# Shaping a minibinder against a DUF1064 protein

How can a small helical protein grip a surface that mixes charged side chains, greasy patches and exposed backbone? It must cover the nonpolar groups without leaving polar ones stripped of water and short of partners. Here the surface belongs to a DUF1064 domain-containing protein from Lactobacillaceae, and the binder has 84 residues.

Target sequence: MDEMMNNSPTALNKRGTKIEKWGEKWDSQKELDFYERFLLGVVKPDNLSIHPHFTLCEKTTVEQGAVINSIKYTPDFVVYDDFKHILHVYDVKNSFGVYGIDQGNKLTFRLFAMKMGVPVEAVVVRKHDFKAACIGVTKQLNLTGKAQTPKPIVKTDPFYNWMEATNYQH

Starting binder: MLFAIRSFIALMRIELETGNSGYTPEQLKEIFAYRYDQAKDYKGNPMKAFLDAGISKEELEMLIREFFADDPETREELLSSLNQ

Predicted structure:
Amino acid sequence: MDEMMNNSPTALNKRGTKIEKWGEKWDSQKELDFYERFLLGVVKPDNLSIHPHFTLCEKTTVEQGAVINSIKYTPDFVVYDDFKHILHVYDVKNSFGVYGIDQGNKLTFRLFAMKMGVPVEAVVVRKHDFKAACIGVTKQLNLTGKAQTPKPIVKTDPFYNWMEATNYQH
Amino acid sequence: MLFAIRSFIALMRIELETGNSGYTPEQLKEIFAYRYDQAKDYKGNPMKAFLDAGISKEELEMLIREFFADDPETREELLSSLNQ
């Protein structure tokens, strides 16, 4: 108890230094906050992957023998059910605005969703809850035929259907 | 935070019953300490968060005694907080 209370490193204690806690290395305090507040002791360890590596496109030989590098993606967390189905793919961000998700990330998220069948959820962490939004899904039309900009959902646990983070009717 | 506490206590229960929580007993103690500290400002007593999450006082006492048997100082602090 005292060791855990005294062991609260920050993601920004040194540039280029990762936080080490819970047997993992964390890229940011926000990522660690999401894990501690909403995943740790909530999702069984066998149902949680931290920093899993996905190959979205394999290394490919093209005309005349040139080899094109693979395209890879590492989300912050993947949550599975007991049958190994992906329930959530989480990527923790500081914000949903222009500076939070750049165009290169958006393309990667779409490629992930197209290959894996489950979209990436961008997550903004708060003290008692988190906001989540699926990235790369089309906008729904309202009754007047105009596209609706989806709003992030607010949750306190990962046991919701990721479709809620699309704002699609379901 | 109350859902996270309820979910976590369920894992402690699974560990006692089957040993299949996915965490070691020492890891569960560390997570308990984290949840307790997370609730430090909850209604003036962290144990109120555990009770409001729907865990009985009797079960909390049993879990504290089982998991902190080898740490009497922490055990008695937690039990004191529970009985406050």

All structures and binding outcomes here are computer predictions, not measurements. Each round mutates the parent, meaning the best design so far. Target residues are identified as such, and all others belong to the binder.

## Round 1

Problem: In helix 2, E30 grazes target W22, while R35 hydrogen-bonds to the backbone of target E36, R37 and L40. What consequence does E30W/R35M have for binding?

Solution: Predicted binding becomes much weaker, and the starting design remains the parent. The mutant has no reliable modelled placement. Methionine cannot replace arginine's hydrogen bonds, a plausible cause, although the bulky tryptophan may contribute.

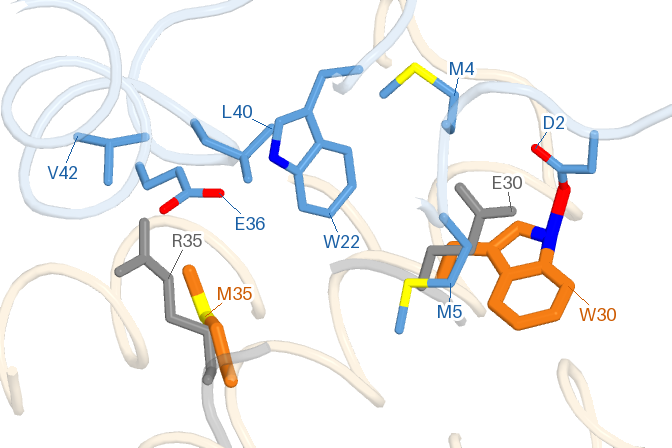
E30W/R35M near target W22, E36 and L40, with old side chains gray, new ones orange and target residues blue. Throughout, dashed lines are the polar contacts of just the one model drawn; some don't hold up in repeat predictions, and the text doesn't count them.

## Round 2

Problem: F3 in helix 1 rests on target D157 and F159, and Y34 in helix 2 on target W22 and E36. With F3Y/Y34D, would the binder hold on more firmly?

Solution: No, far less firmly in the prediction, so the parent stays. No trustworthy bound arrangement emerges. Aspartate may be repelled by target E36, but this round cannot separate the two mutations.

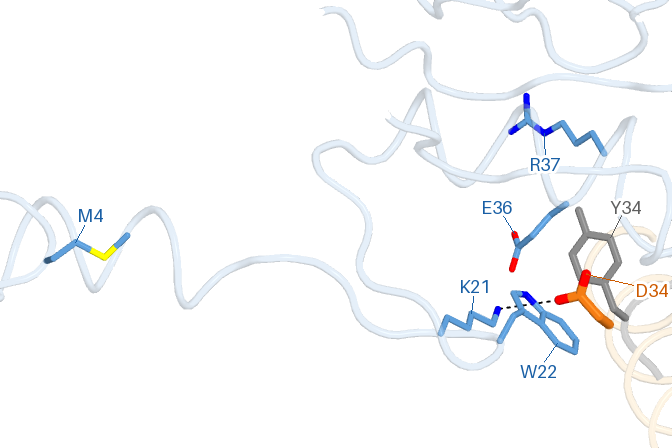
Y34D with target K21, W22, E36 and R37.

## Round 3

Problem: E15 in helix 1 has no lasting target contact, while Y34 lies against target W22 and E36. If you tried E15Q/Y34L, what would you anticipate?

Solution: A predicted improvement, and both mutations enter the parent. Q15 stays out of steady contact, and L34 touches only target E36. F3 gains target V42 and Q38 bonds to the backbone of target E36, while F8 loses its packing and backbone bond with target G41. The smaller leucine may let the helices settle differently, though a charge effect from E15Q remains possible.

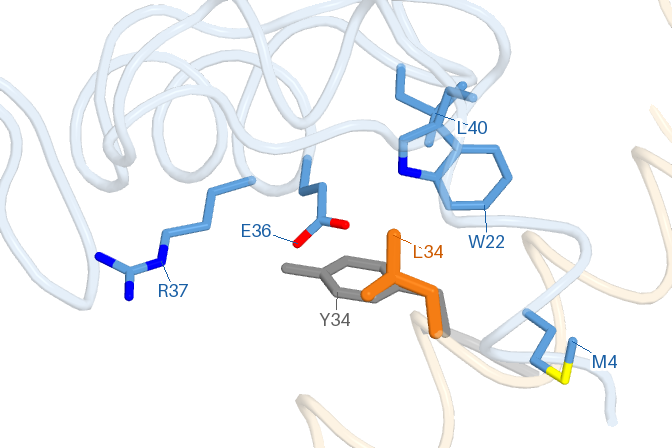
Y34L with target W22, E36, R37 and L40.

## Round 4

Problem: L34 leans on target E36. After L34K, how well does the binder bind?

Solution: Less well, according to the prediction, so leucine stays. K34 touches target W22 and forms a salt bridge with target E36, but also approaches the positive target K21. F8 regains its backbone bond, while F3 loses target V42. Repulsion and the cost of dehydrating lysine may outweigh the salt bridge.

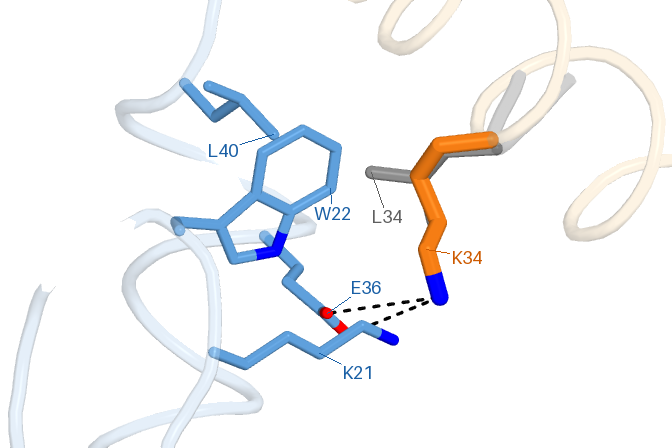
L34K with target K21, W22 and E36.

## Round 5

Problem: Loop residue Y23 touches target L40, G41 and P45, hydrogen-bonding to that glycine's backbone. I31 in helix 2 contacts target W22 and L40. What does Y23T/I31W do to binding?

Solution: Computed binding becomes much weaker, and the pair is dropped. W31 spreads across target W22, L40, G41 and P45, and contacts appear elsewhere, but T23 has no steady partner. The added packing may fail to replace tyrosine's reach and hydrogen bond, or tryptophan may itself fit poorly.

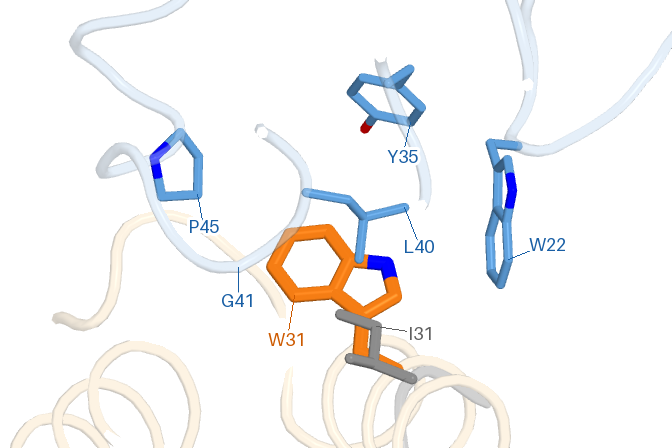
I31W with target W22, L40, G41 and P45.

## Round 6

Problem: Q38 in helix 2 hydrogen-bonds to the backbone of target E36. Would Q38Y give a firmer hold?

Solution: No, the modelled hold is far weaker, and glutamine stays. Y38 lies against target R37, K127 and H128, bonding to the backbone of the last two and to the histidine side chain. These contacts apparently cannot replace the original bond, suggesting that placement matters more than number.

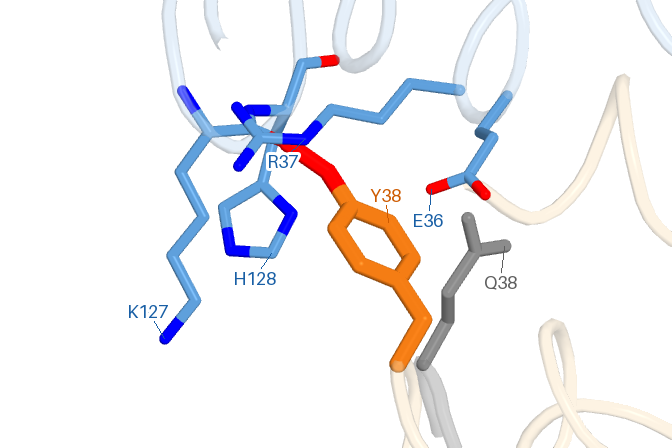
Q38Y with target E36, R37, K127 and H128.

## Round 7

Problem: F3 contacts target V42, D157 and F159, and Q38 bonds to target E36. What would you expect from F3Y/Q38V?

Solution: A predicted decline, leaving the parent unchanged. Y3 keeps the same partners, while V38 only brushes target R37, K127 and H128. M1 and S7 gain bonds to the backbone of target H128 and G41, respectively. Valine's side chain cannot hydrogen-bond, which makes it the likelier cause.

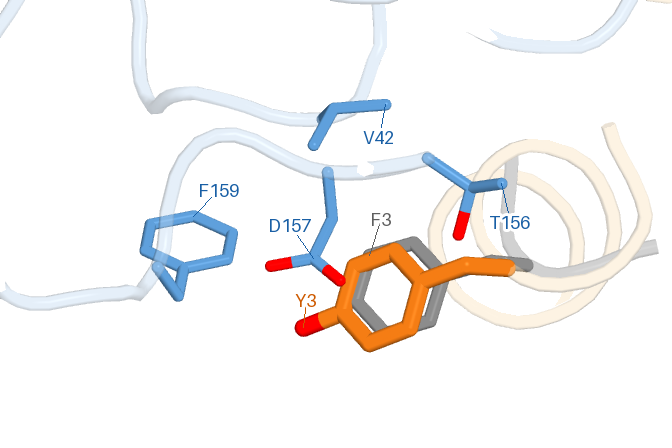
F3Y with target V42, D157 and F159.

## Round 8

Problem: L34 sits against target E36. How well does the binder bind after L34H?

Solution: It is expected to bind less well, so leucine is retained. H34 touches target W22 and E36, but F3, Y23 and I31 lose contact with target V42, L40 and W22, respectively. The polar ring may disturb nonpolar packing across the interface.

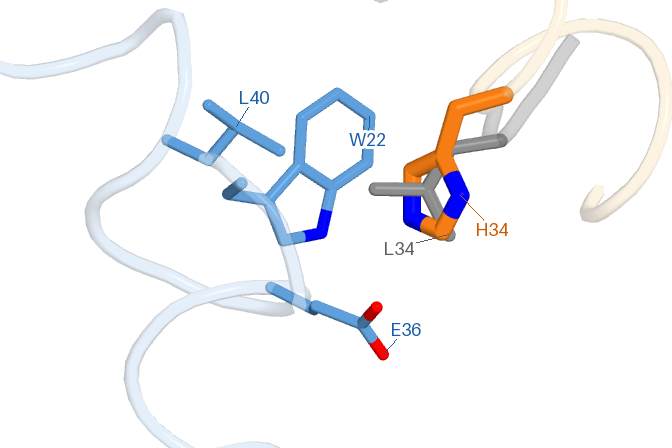
L34H with target W22, E36 and L40.

## Round 9

Problem: F8 in helix 1 skims target G41, and T74 in helix 5 has no persistent target contact. What consequence does F8L/T74S have?

Solution: Predicted binding becomes stronger, and both mutations carry forward. L8 still only skims the glycine, S74 finds no steady partner, and Y23 loses target L40. These contacts do not explain the gain or assign it to either mutation.

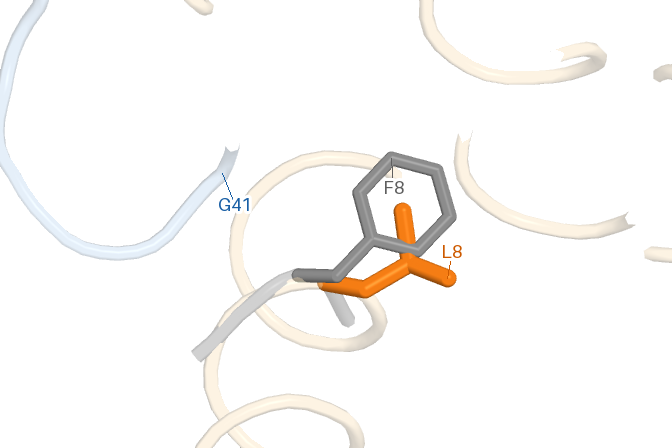
F8L beside target G41.

## Round 10

Problem: M1, at the binder's tip, lightly touches target H128, as L8 does target G41. Would M1Q/L8I tighten the hold?

Solution: No, the computed hold loosens, and neither is kept. Q1 hydrogen-bonds to target H128, while I8 remains in marginal contact. An exposed hydrogen bond may earn little, and isoleucine's branching may suit the helix less well.

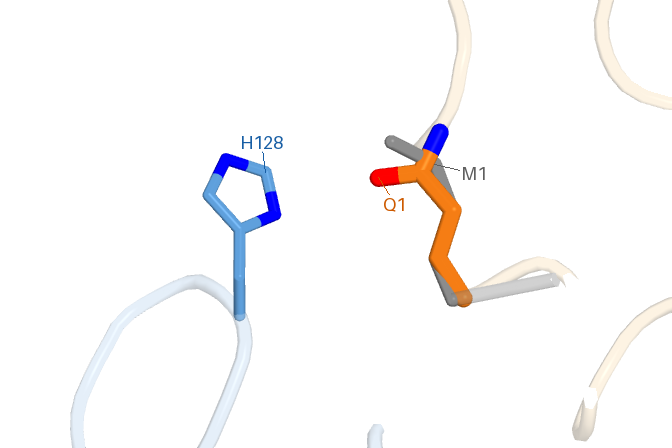
M1Q beside target H128.

## Round 11

Problem: I31 rests on target L40, and L34 on target E36. If you tried I31L/L34W, what outcome would you anticipate?

Solution: A large predicted decline, so the parent stands. Both residues keep their partners and add target W22, but Q38 loses its bond to target E36. Tryptophan's bulk may displace helix 2, although I31L could share the blame.

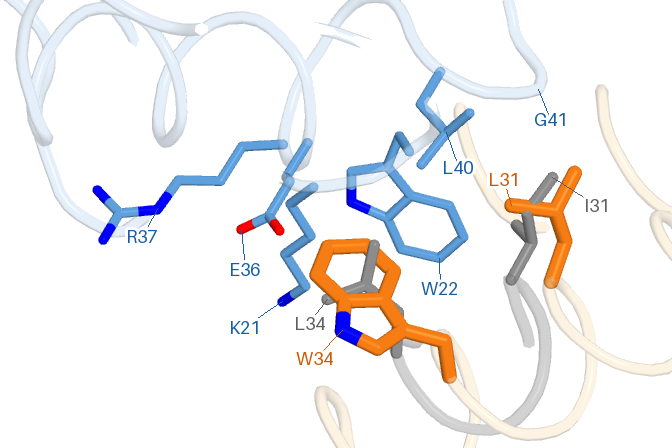
I31L/L34W with target W22, E36 and L40.

## Round 12

Problem: Loop residue G22 just reaches target P45, and Q38 bonds to the backbone of target E36. After G22I/Q38R, how well does the binder bind?

Solution: Much less well in the prediction, and both are discarded. I22 meets target K44 and P45, while R38 gives up the bond and sits near target R37. Charge repulsion is a plausible cause, and replacing a flexible glycine may also strain the loop.

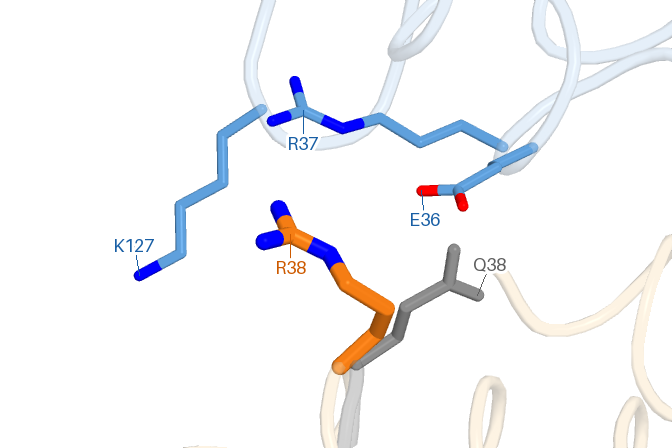
Q38R with target E36, R37 and K127.

## Round 13

Problem: L11 in helix 1 lies against target G41. What effect does L11F have on binding?

Solution: Modelled binding becomes stronger, and this mutant becomes the parent. F11 covers target G41, V42 and K44, and L8 gains a backbone-to-backbone bond with that glycine. The flat ring probably fits this loop more fully than leucine does.

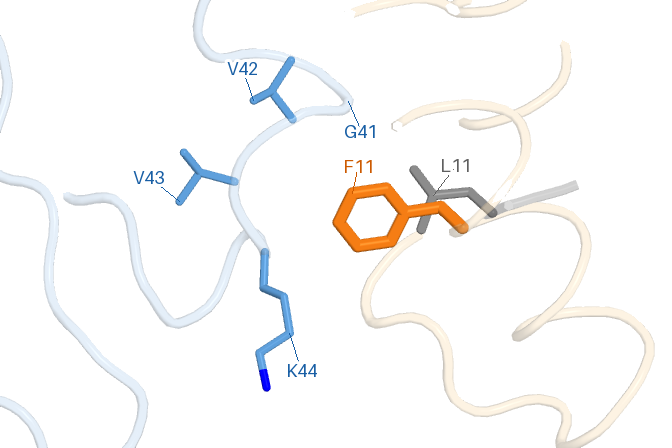
L11F with target G41, V42, V43 and K44.

## Round 14

Problem: M1 grazes target H128, and the backbone of L8 bonds to target G41. With M1L/L8H, would the binder hold more firmly?

Solution: No, it is predicted to hold less firmly, so the parent stays. L1 has no steady contact, H8 preserves the bond, and S7 gains one to the backbone of target V42. The contacts offer no clear explanation.

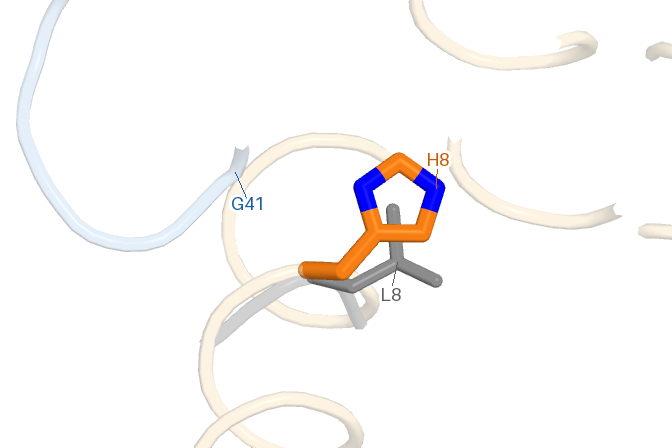
L8H beside target G41.

## Round 15

Problem: F3 touches target V42, D157 and F159, while L60 in helix 4 has no regular target partner. What would you anticipate from F3Y/L60A?

Solution: Essentially no change in predicted binding, and the parent is retained. Y3 keeps the same contacts and A60 gains none, while L8 loses its backbone bond. Unless opposing effects cancel, the added hydroxyl seems tolerated, pointing toward Y34D and Q38V as the liabilities in rounds 2 and 7.

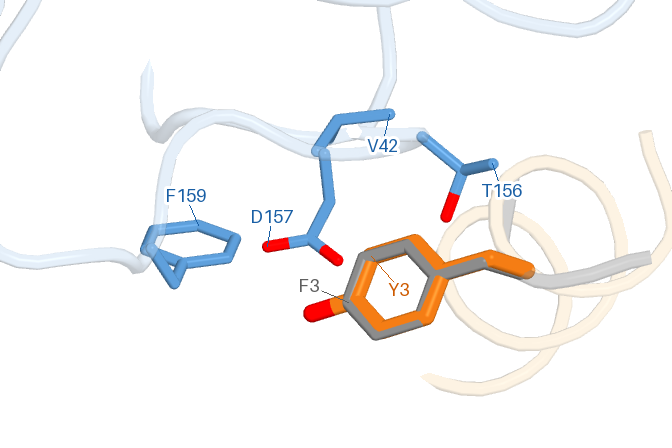
F3Y with target V42, T156, D157 and F159.

## The resulting design

The best design comes from round 13. It carries F8L/L11F/E15Q/Y34L/T74S and is predicted to bind far better than the starting binder.

Final sequence: MLFAIRSLIAFMRIQLETGNSGYTPEQLKEIFALRYDQAKDYKGNPMKAFLDAGISKEELEMLIREFFADDPESREELLSSLNQ

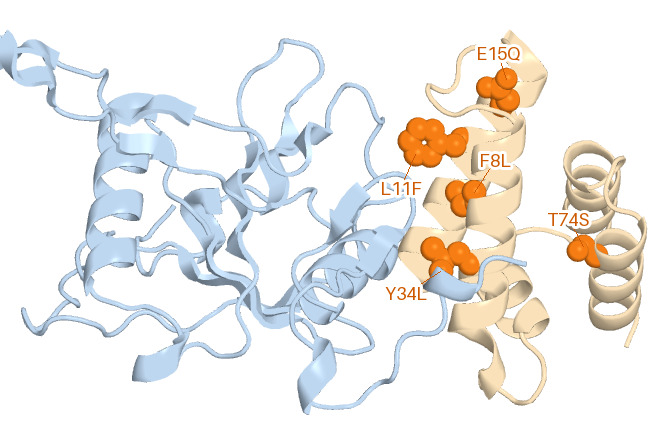
The final complex, with the target pale blue, the binder pale orange and side chains that differ from the start as orange spheres.

## What does this target want from a binder?

The predictions favor nonpolar cover for the target loop from L40 to P45. Phenylalanine at binder position 11 is the only gain traced to a single mutation. I31 and the small S7 also meet this loop, while an aromatic ring at position 3 spans target V42, D157 and F159. At position 34, leucine does better than lysine or histidine, and designs carrying aspartate or tryptophan there fare badly.

They also favor keeping hydrogen bonds to the target's backbone: Y23 to target G41 and V43, R35 to target E36 and L40, Q38 to target E36, and the main chain of L8 to target G41. Every design replacing Y23, R35 or Q38 loses ground, though only Q38 is tested alone.

The changes to avoid appear to be removing those donors, adding bulk at positions 34 and 38, and placing positive charge near target K21 or R37. Extra contacts alone, even a salt bridge, do not ensure stronger predicted binding.